# Nanobody edits against a DUF4144 family protein

The target was a DUF4144 family protein from Aliamphritea.

Target sequence: MMTDIRWPVLLQYEGDPELTVIRSQEEWRTEYVQHYFAAQDRLIDSAGQCFLLQQRISGQIMPHAAGVRLSLNELNDILRAHFAAAGHCCVAKMLVASVAEAVQAVEAAG

Starting nanobody, numbered sequentially along the chain: QVQLQESGGGLVQAGGSLRLSCAASERTFSDYSMGWFRQGPGKEREFAAAINGLGDTTYYADSVKGRFTISRDNDKNTVYLQMNSLKPDDTAVYYCAAKRTFPGSVRKVINSPDYWGQGTQVTVSS

Here is the predicted structure of the unmutated complex.
Amino acid sequence: MMTDIRWPVLLQYEGDPELTVIRSQEEWRTEYVQHYFAAQDRLIDSAGQCFLLQQRISGQIMPHAAGVRLSLNELNDILRAHFAAAGHCCVAKMLVASVAEAVQAVEAAG
Amino acid sequence: QVQLQESGGGLVQAGGSLRLSCAASERTFSDYSMGWFRQGPGKEREFAAAINGLGDTTYYADSVKGRFTISRDNDKNTVYLQMNSLKPDDTAVYYCAAKRTFPGSVRKVINSPDYWGQGTQVTVSS
């Protein structure tokens, strides 16, 4: 289950354009396993695989595969929404080729 | 530093209403998503309601949806929680919380608030 996730990942809250980077399984275990997540909140791993956050094991959130892989177009739409919400101009020209590039862009912006 | 001060708690009969306020000591209050949390006797603190910095997007826990309304007045640096149809299970210390976020963001304050108030007690009697 956790060994199937390719780190780093993006955390996307349903209805919220602000993305969060989670760099490693250790960070996930330390900071996020007790958090509140809604039904459509998800992790997007470095291979573009989506994981939902509704399953608990021993009181801790265990990401489980949603059976969905993001296309590159979908990834860039999500990234553009993130930067538009941050107040960046010219987001329509933003393009990344991978989730790894998206992670770098999100981290560089702060 | 953001200082948060809750007020408006008290004793109320089941089925009644109560309005909580939280005053913030921050000039850039609209940069902050705000949330209300509560901790009932013997329970862990839990999320109740959140509102983004603009005040146009809200998010509620299922247990309070339809009964509680979060709002804000950025001119007064104040966030409110209107609590209607109160039940004994709503008895808790209610905490105001804040996080500096993107203007449209509402969800990050739910899991990782940066600032907390001291809390105000709400007691709902049957």

All structures and effects described here were computed, and none rests on a binding measurement.

## F to R at position 102

In the binder's CDR3 loop, F102 packed against target E18, H82, A85 and A86, and its backbone hydrogen-bonded to E18. The starting design, as the current lead, was predicted to bind far better than the arginine variant. No reliable pose emerged, possibly because a charged side chain suits the small, nonpolar helical residues A85 and A86 poorly.

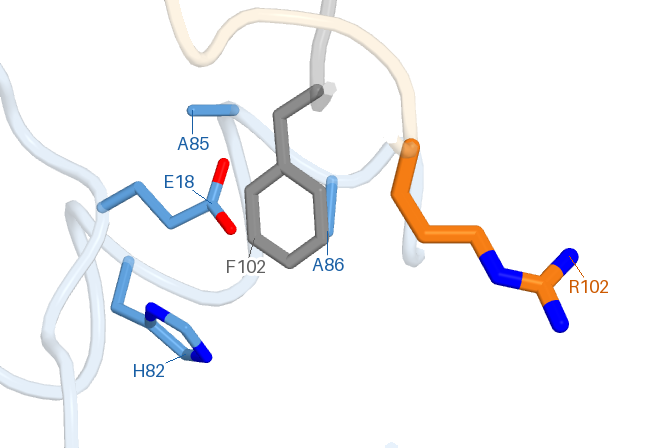
F to R at position 102 near target E18, H82, A85 and A86, with the old side chain gray, the new one orange and target residues blue. Only one of the repeated predictions is pictured each time, with dashes for its possible hydrogen bonds; the text follows the consensus of the predictions, so the two can differ.

## R to S at position 107 and N to G at position 111

Binder R107 formed a salt bridge with target D41, packed against Y13 and D16, and made a backbone hydrogen bond to D16. Binder N111 lay against target H35 and Y36 and hydrogen-bonded to Y13 and the Y36 backbone. Modelling suggested that the pair severely hindered recognition, and the variant could not be placed confidently. Shortening both side chains probably removed important contacts, though neither edit could be blamed individually.

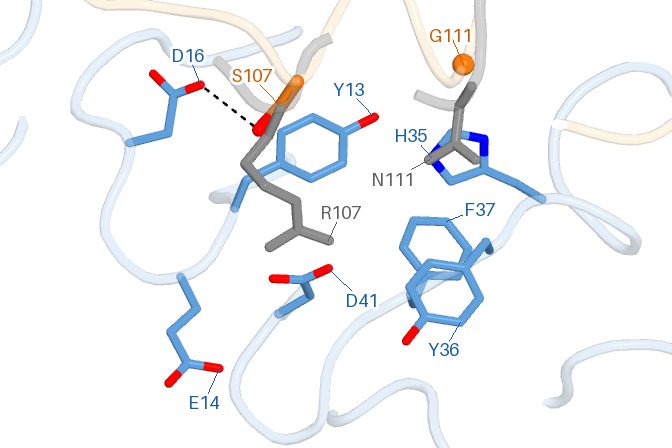
R to S at position 107 and N to G at position 111, with target Y13, D16, H35, Y36 and D41.

## R to K at position 107

This edit kept the positive charge that binder R107 presented to target D41. The predicted verdict was an impaired binder. Lysine retained the salt bridge and the Y13 and D16 contacts, and added a hydrogen bond to the target E14 backbone, but binder Y59 in CDR2 stopped packing against target Y36. These changes only partly explained the decline; arginine's broad, flat tip may fit better.

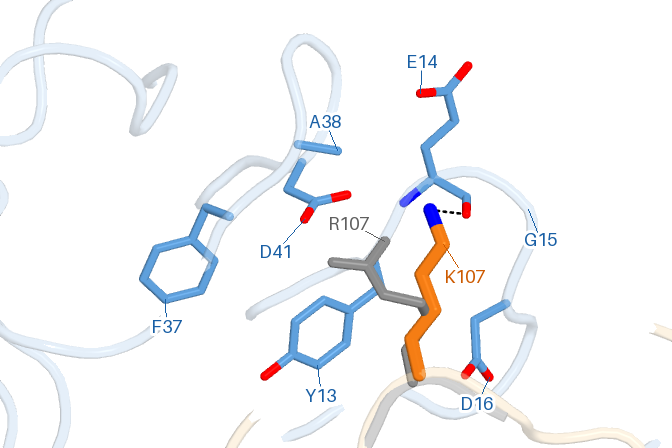
R to K at position 107, with target Y13, E14, D16 and D41.

## K to E at position 108

Binder K108 rested against target E18 and formed a salt bridge with it. Reversing the charge was predicted to be unfavorable for binding, and the resulting pose was uncertain. Glutamate would likely replace attraction with repulsion beside this acidic loop.

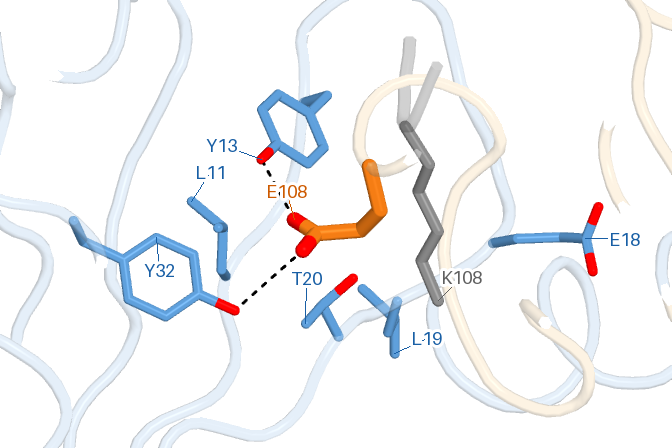
K to E at position 108, with target Y13, E18 and T20.

## F to L at position 102

Binder F102 occupied the patch formed by target E18, H82, A85 and A86. With leucine there, predicted engagement intensified, and the variant became the current lead. L102 touched the same residues and kept the backbone hydrogen bond to E18, so the contacts did not explain the gain. A smaller, branched hydrophobic group may simply fit more comfortably.

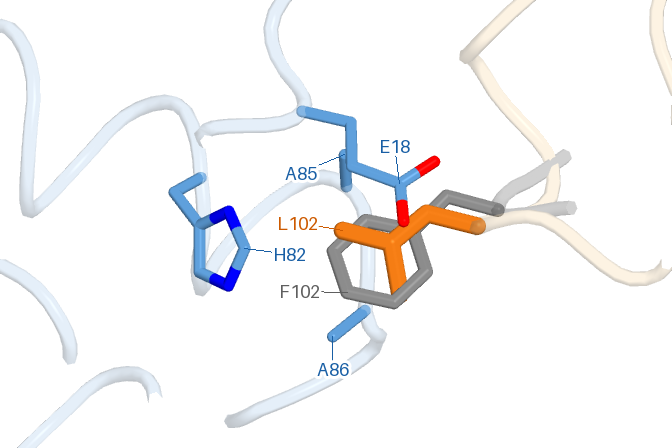
F to L at position 102, with target E18, H82, A85 and A86.

## S to T at position 105

Binder S105 hydrogen-bonded to target D16 and E18 and packed against E18. Threonine was predicted to make the nanobody a much looser partner, and no dependable pose was found. Because the hydroxyl remained, the extra methyl group may have crowded the site or disturbed the loop's shape.

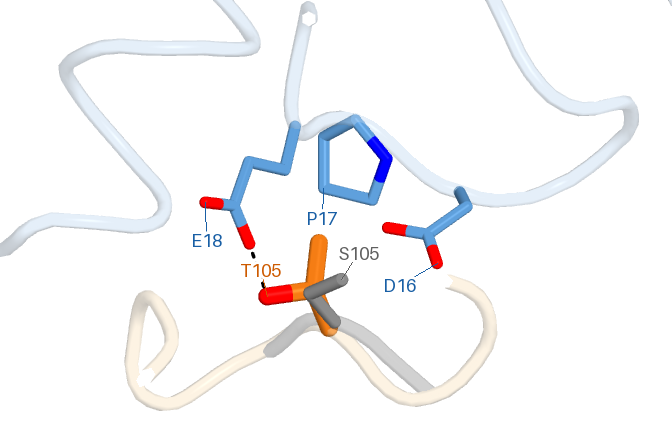
S to T at position 105, with target D16, P17 and E18.

## G to W at position 104

Binder G104 only grazed target P17 and A85. The current lead was predicted to far outperform the tryptophan variant, whose placement was unresolved. The large ring may have lacked room, or CDR3 may need glycine's backbone freedom here.

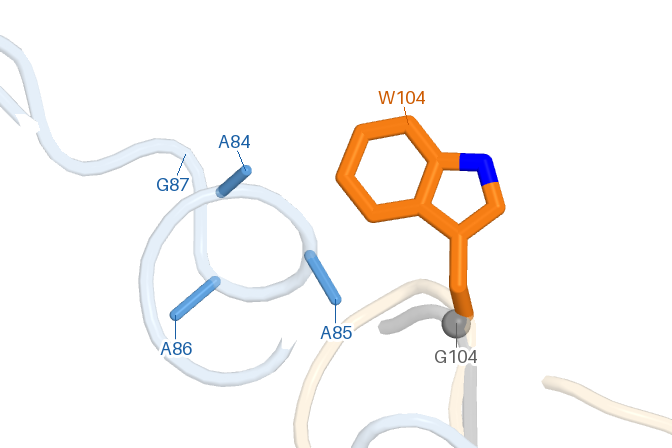
G to W at position 104, with target A84, A85, A86 and G87.

## T to F at position 101

Binder T101 made only slight contact with target E18. Modelling suggested that phenylalanine greatly hindered recognition. Without a trustworthy pose the cause remained unclear, although a bulky ring could have disturbed the neighboring binder L102.

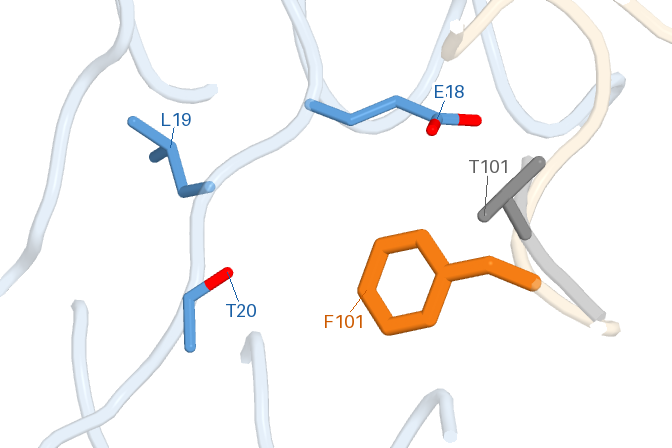
T to F at position 101, with target E18, L19 and T20.

## L to A at position 102

Binder L102 packed against target E18, H82, A85 and A86. Alanine gave a severely impaired binder in the prediction. It merely brushed E18, A85 and A86, and lost both H82 and the backbone hydrogen bond to E18. Binder R107 gained a hydrogen bond to the target E14 backbone, which did not compensate. A methyl group was apparently too small to cover the patch.

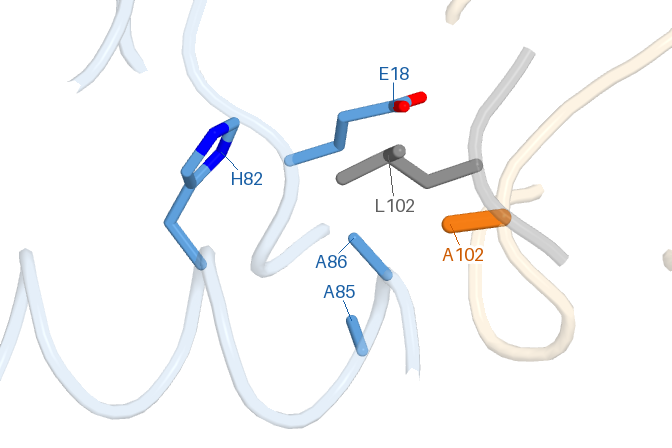
L to A at position 102, with target E18, H82, A85 and A86.

## P to R at position 103 and S to H at position 105

Binder P103 lightly touched target A85, while S105 hydrogen-bonded to target D16 and E18. Together the edits were predicted to be highly unfavorable for binding and yielded no credible pose. Either the loss of proline's rigidity or histidine's bulk could have been responsible.

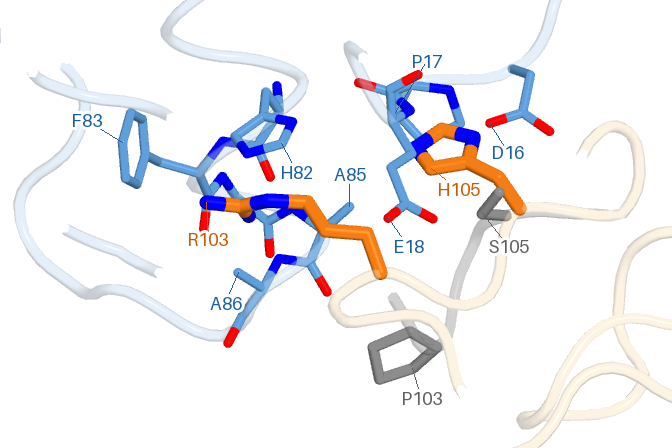
P to R at position 103 and S to H at position 105, laid onto the earlier design's pose near target D16, E18 and A85.

## T to D at position 101 and S to A at position 105

Binder T101 sat at the edge of target E18, and S105 bonded to both D16 and E18. The variant's predicted engagement faded sharply. D101 brought a negative charge close to E18, while A105 kept the packing against E18 but lost the hydrogen bonds. Binder L102 lost its contacts with H82 and A85 and its backbone bond to E18. New contacts, from binder P103 to target A86 and from R107 to the E14 backbone, did not offset this. Repulsion and the missing hydroxyl were both plausible causes.

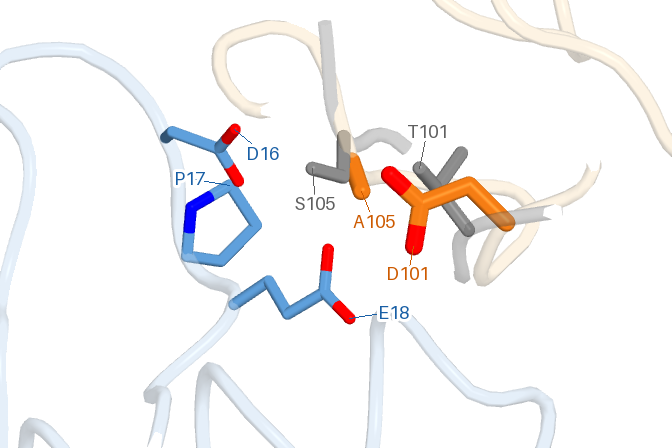
T to D at position 101 and S to A at position 105, with target D16, P17 and E18.

## S to Y at position 105

Tyrosine replaced the binder serine that bridged target D16 and E18. The nanobody was predicted to become a far looser partner, with no settled pose. Tyrosine's hydroxyl sits much farther from the backbone and probably could not reproduce serine's bonds.

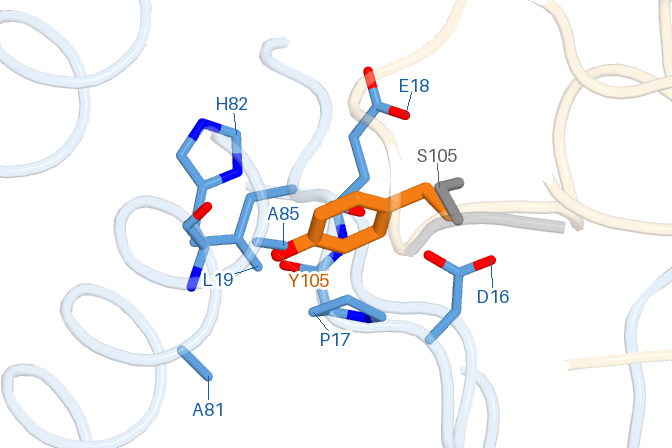
S to Y at position 105, laid onto the earlier design's pose near target D16, E18, H82 and A85.

## S to R at position 105

This edit introduced a positive charge where binder S105 met the acidic target residues D16 and E18. The current lead remained the better predicted binder by a wide margin, and the variant's pose was unreliable. As with the other larger replacements, limited space was a likely obstacle, even with a complementary charge.

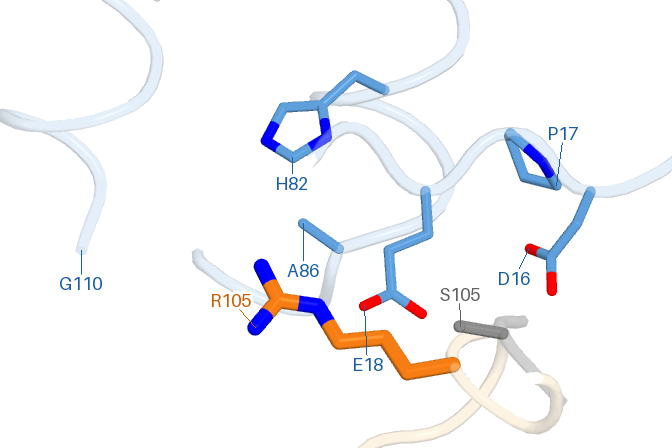
S to R at position 105, with target D16, P17, E18 and H82.

## V to R at position 106

Binder V106 contacted the target through a backbone hydrogen bond to D16. Modelling suggested that arginine strongly hindered recognition, and no convincing pose resulted. A backbone bond alone did not explain the sensitivity, but valine may help hold CDR3 in shape.

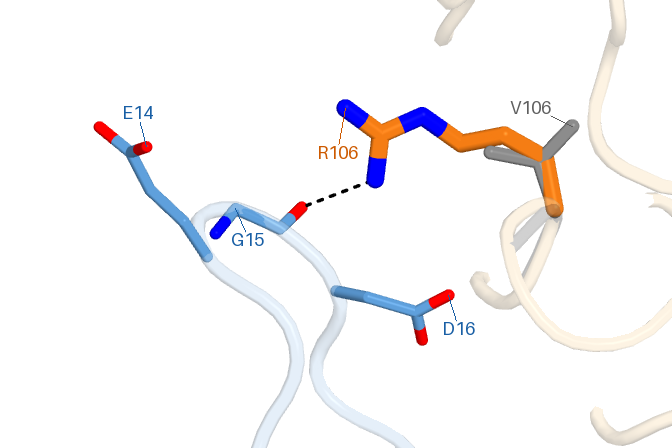
V to R at position 106, with target E14, G15 and D16.

## K to Y at position 108 and S to T at position 112

Binder K108 paired with target E18, whereas S112 had no persistent target contact. The predicted verdict was an improved binder, and both edits entered the current lead. Y108 gave up the salt bridge but packed against target Y13, D16, E18 and T20, and hydrogen-bonded to T20 and to the backbones of E18 and T20. T112 only skimmed target H35. Tyrosine's broader contact was the likelier source of the gain, although neither edit was tested alone.

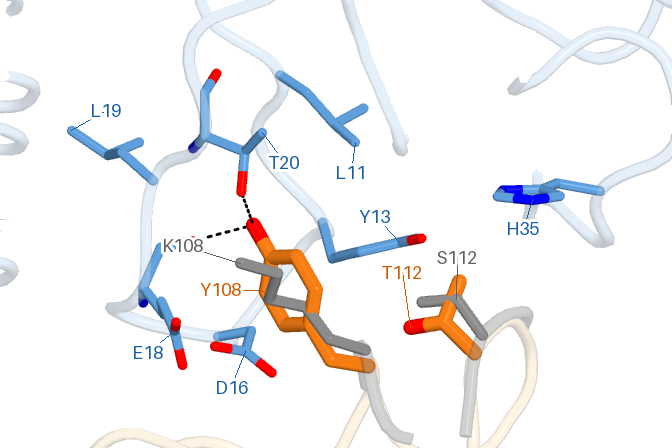
K to Y at position 108 and S to T at position 112, with target Y13, D16, E18, T20 and H35.

## R to Y at position 107

Binder R107 linked target Y13, D16 and D41. Tyrosine was predicted to be very unfavorable for binding. The pose shifted: Y107 packed against target L11, Y13, Y32 and H35 and hydrogen-bonded to H35, while binder F47 met target Y36. The D41 salt bridge and D16 contacts disappeared, as did binder Y59's hydrogen bond to Y36 and L102's backbone bond to E18 and packing against H82. Arginine apparently anchored the loop in a way that new aromatic contacts could not replace.

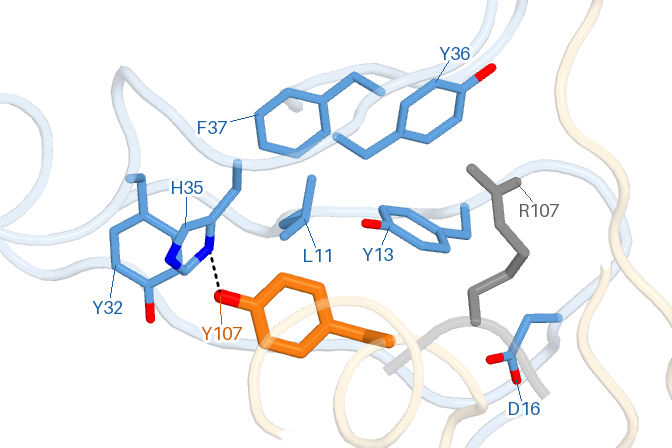
R to Y at position 107, with target L11, Y13, D16, Y32 and H35.

## The best design and the target's preferences

The best design carried F to L at position 102, K to Y at position 108 and S to T at position 112. It had a confidently modelled interface and was predicted to bind far better than the starting nanobody.

Final sequence: QVQLQESGGGLVQAGGSLRLSCAASERTFSDYSMGWFRQGPGKEREFAAAINGLGDTTYYADSVKGRFTISRDNDKNTVYLQMNSLKPDDTAVYYCAAKRTLPGSVRYVINTPDYWGQGTQVTVSS

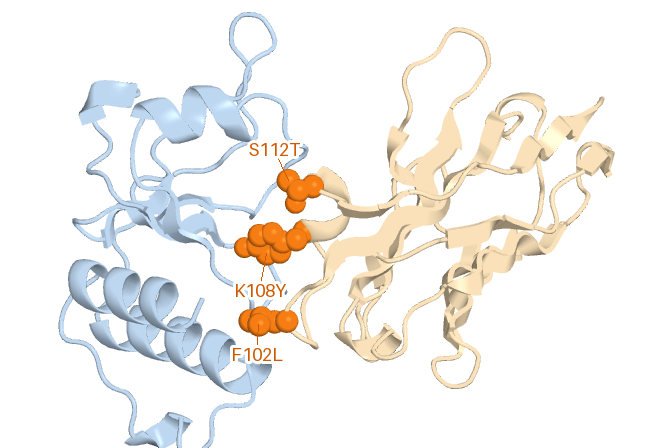
The final complex, with the target pale blue, the binder pale orange and the side chains that differ from the start as orange spheres.

The predictions favored a CDR3 fitted closely to the target's acidic D16–E18 loop. Binder position 102 did best with a medium-sized hydrophobic side chain against target H82, A85 and A86, leucine surpassing phenylalanine, alanine and arginine. Position 105 favored serine's compact hydroxyl for target D16 and E18. Position 107 favored arginine, reaching target D41, over lysine or tyrosine. At position 108, tyrosine spanning target Y13 to T20 was favored, at least alongside T112. Binder Y59, I110 and N111 held target Y36, although their individual contributions were untested.

The predictions argued against acidic binder residues near target E18, any enlargement of S105, and bulky replacements of T101, G104 or V106, even where the original side chain made little contact.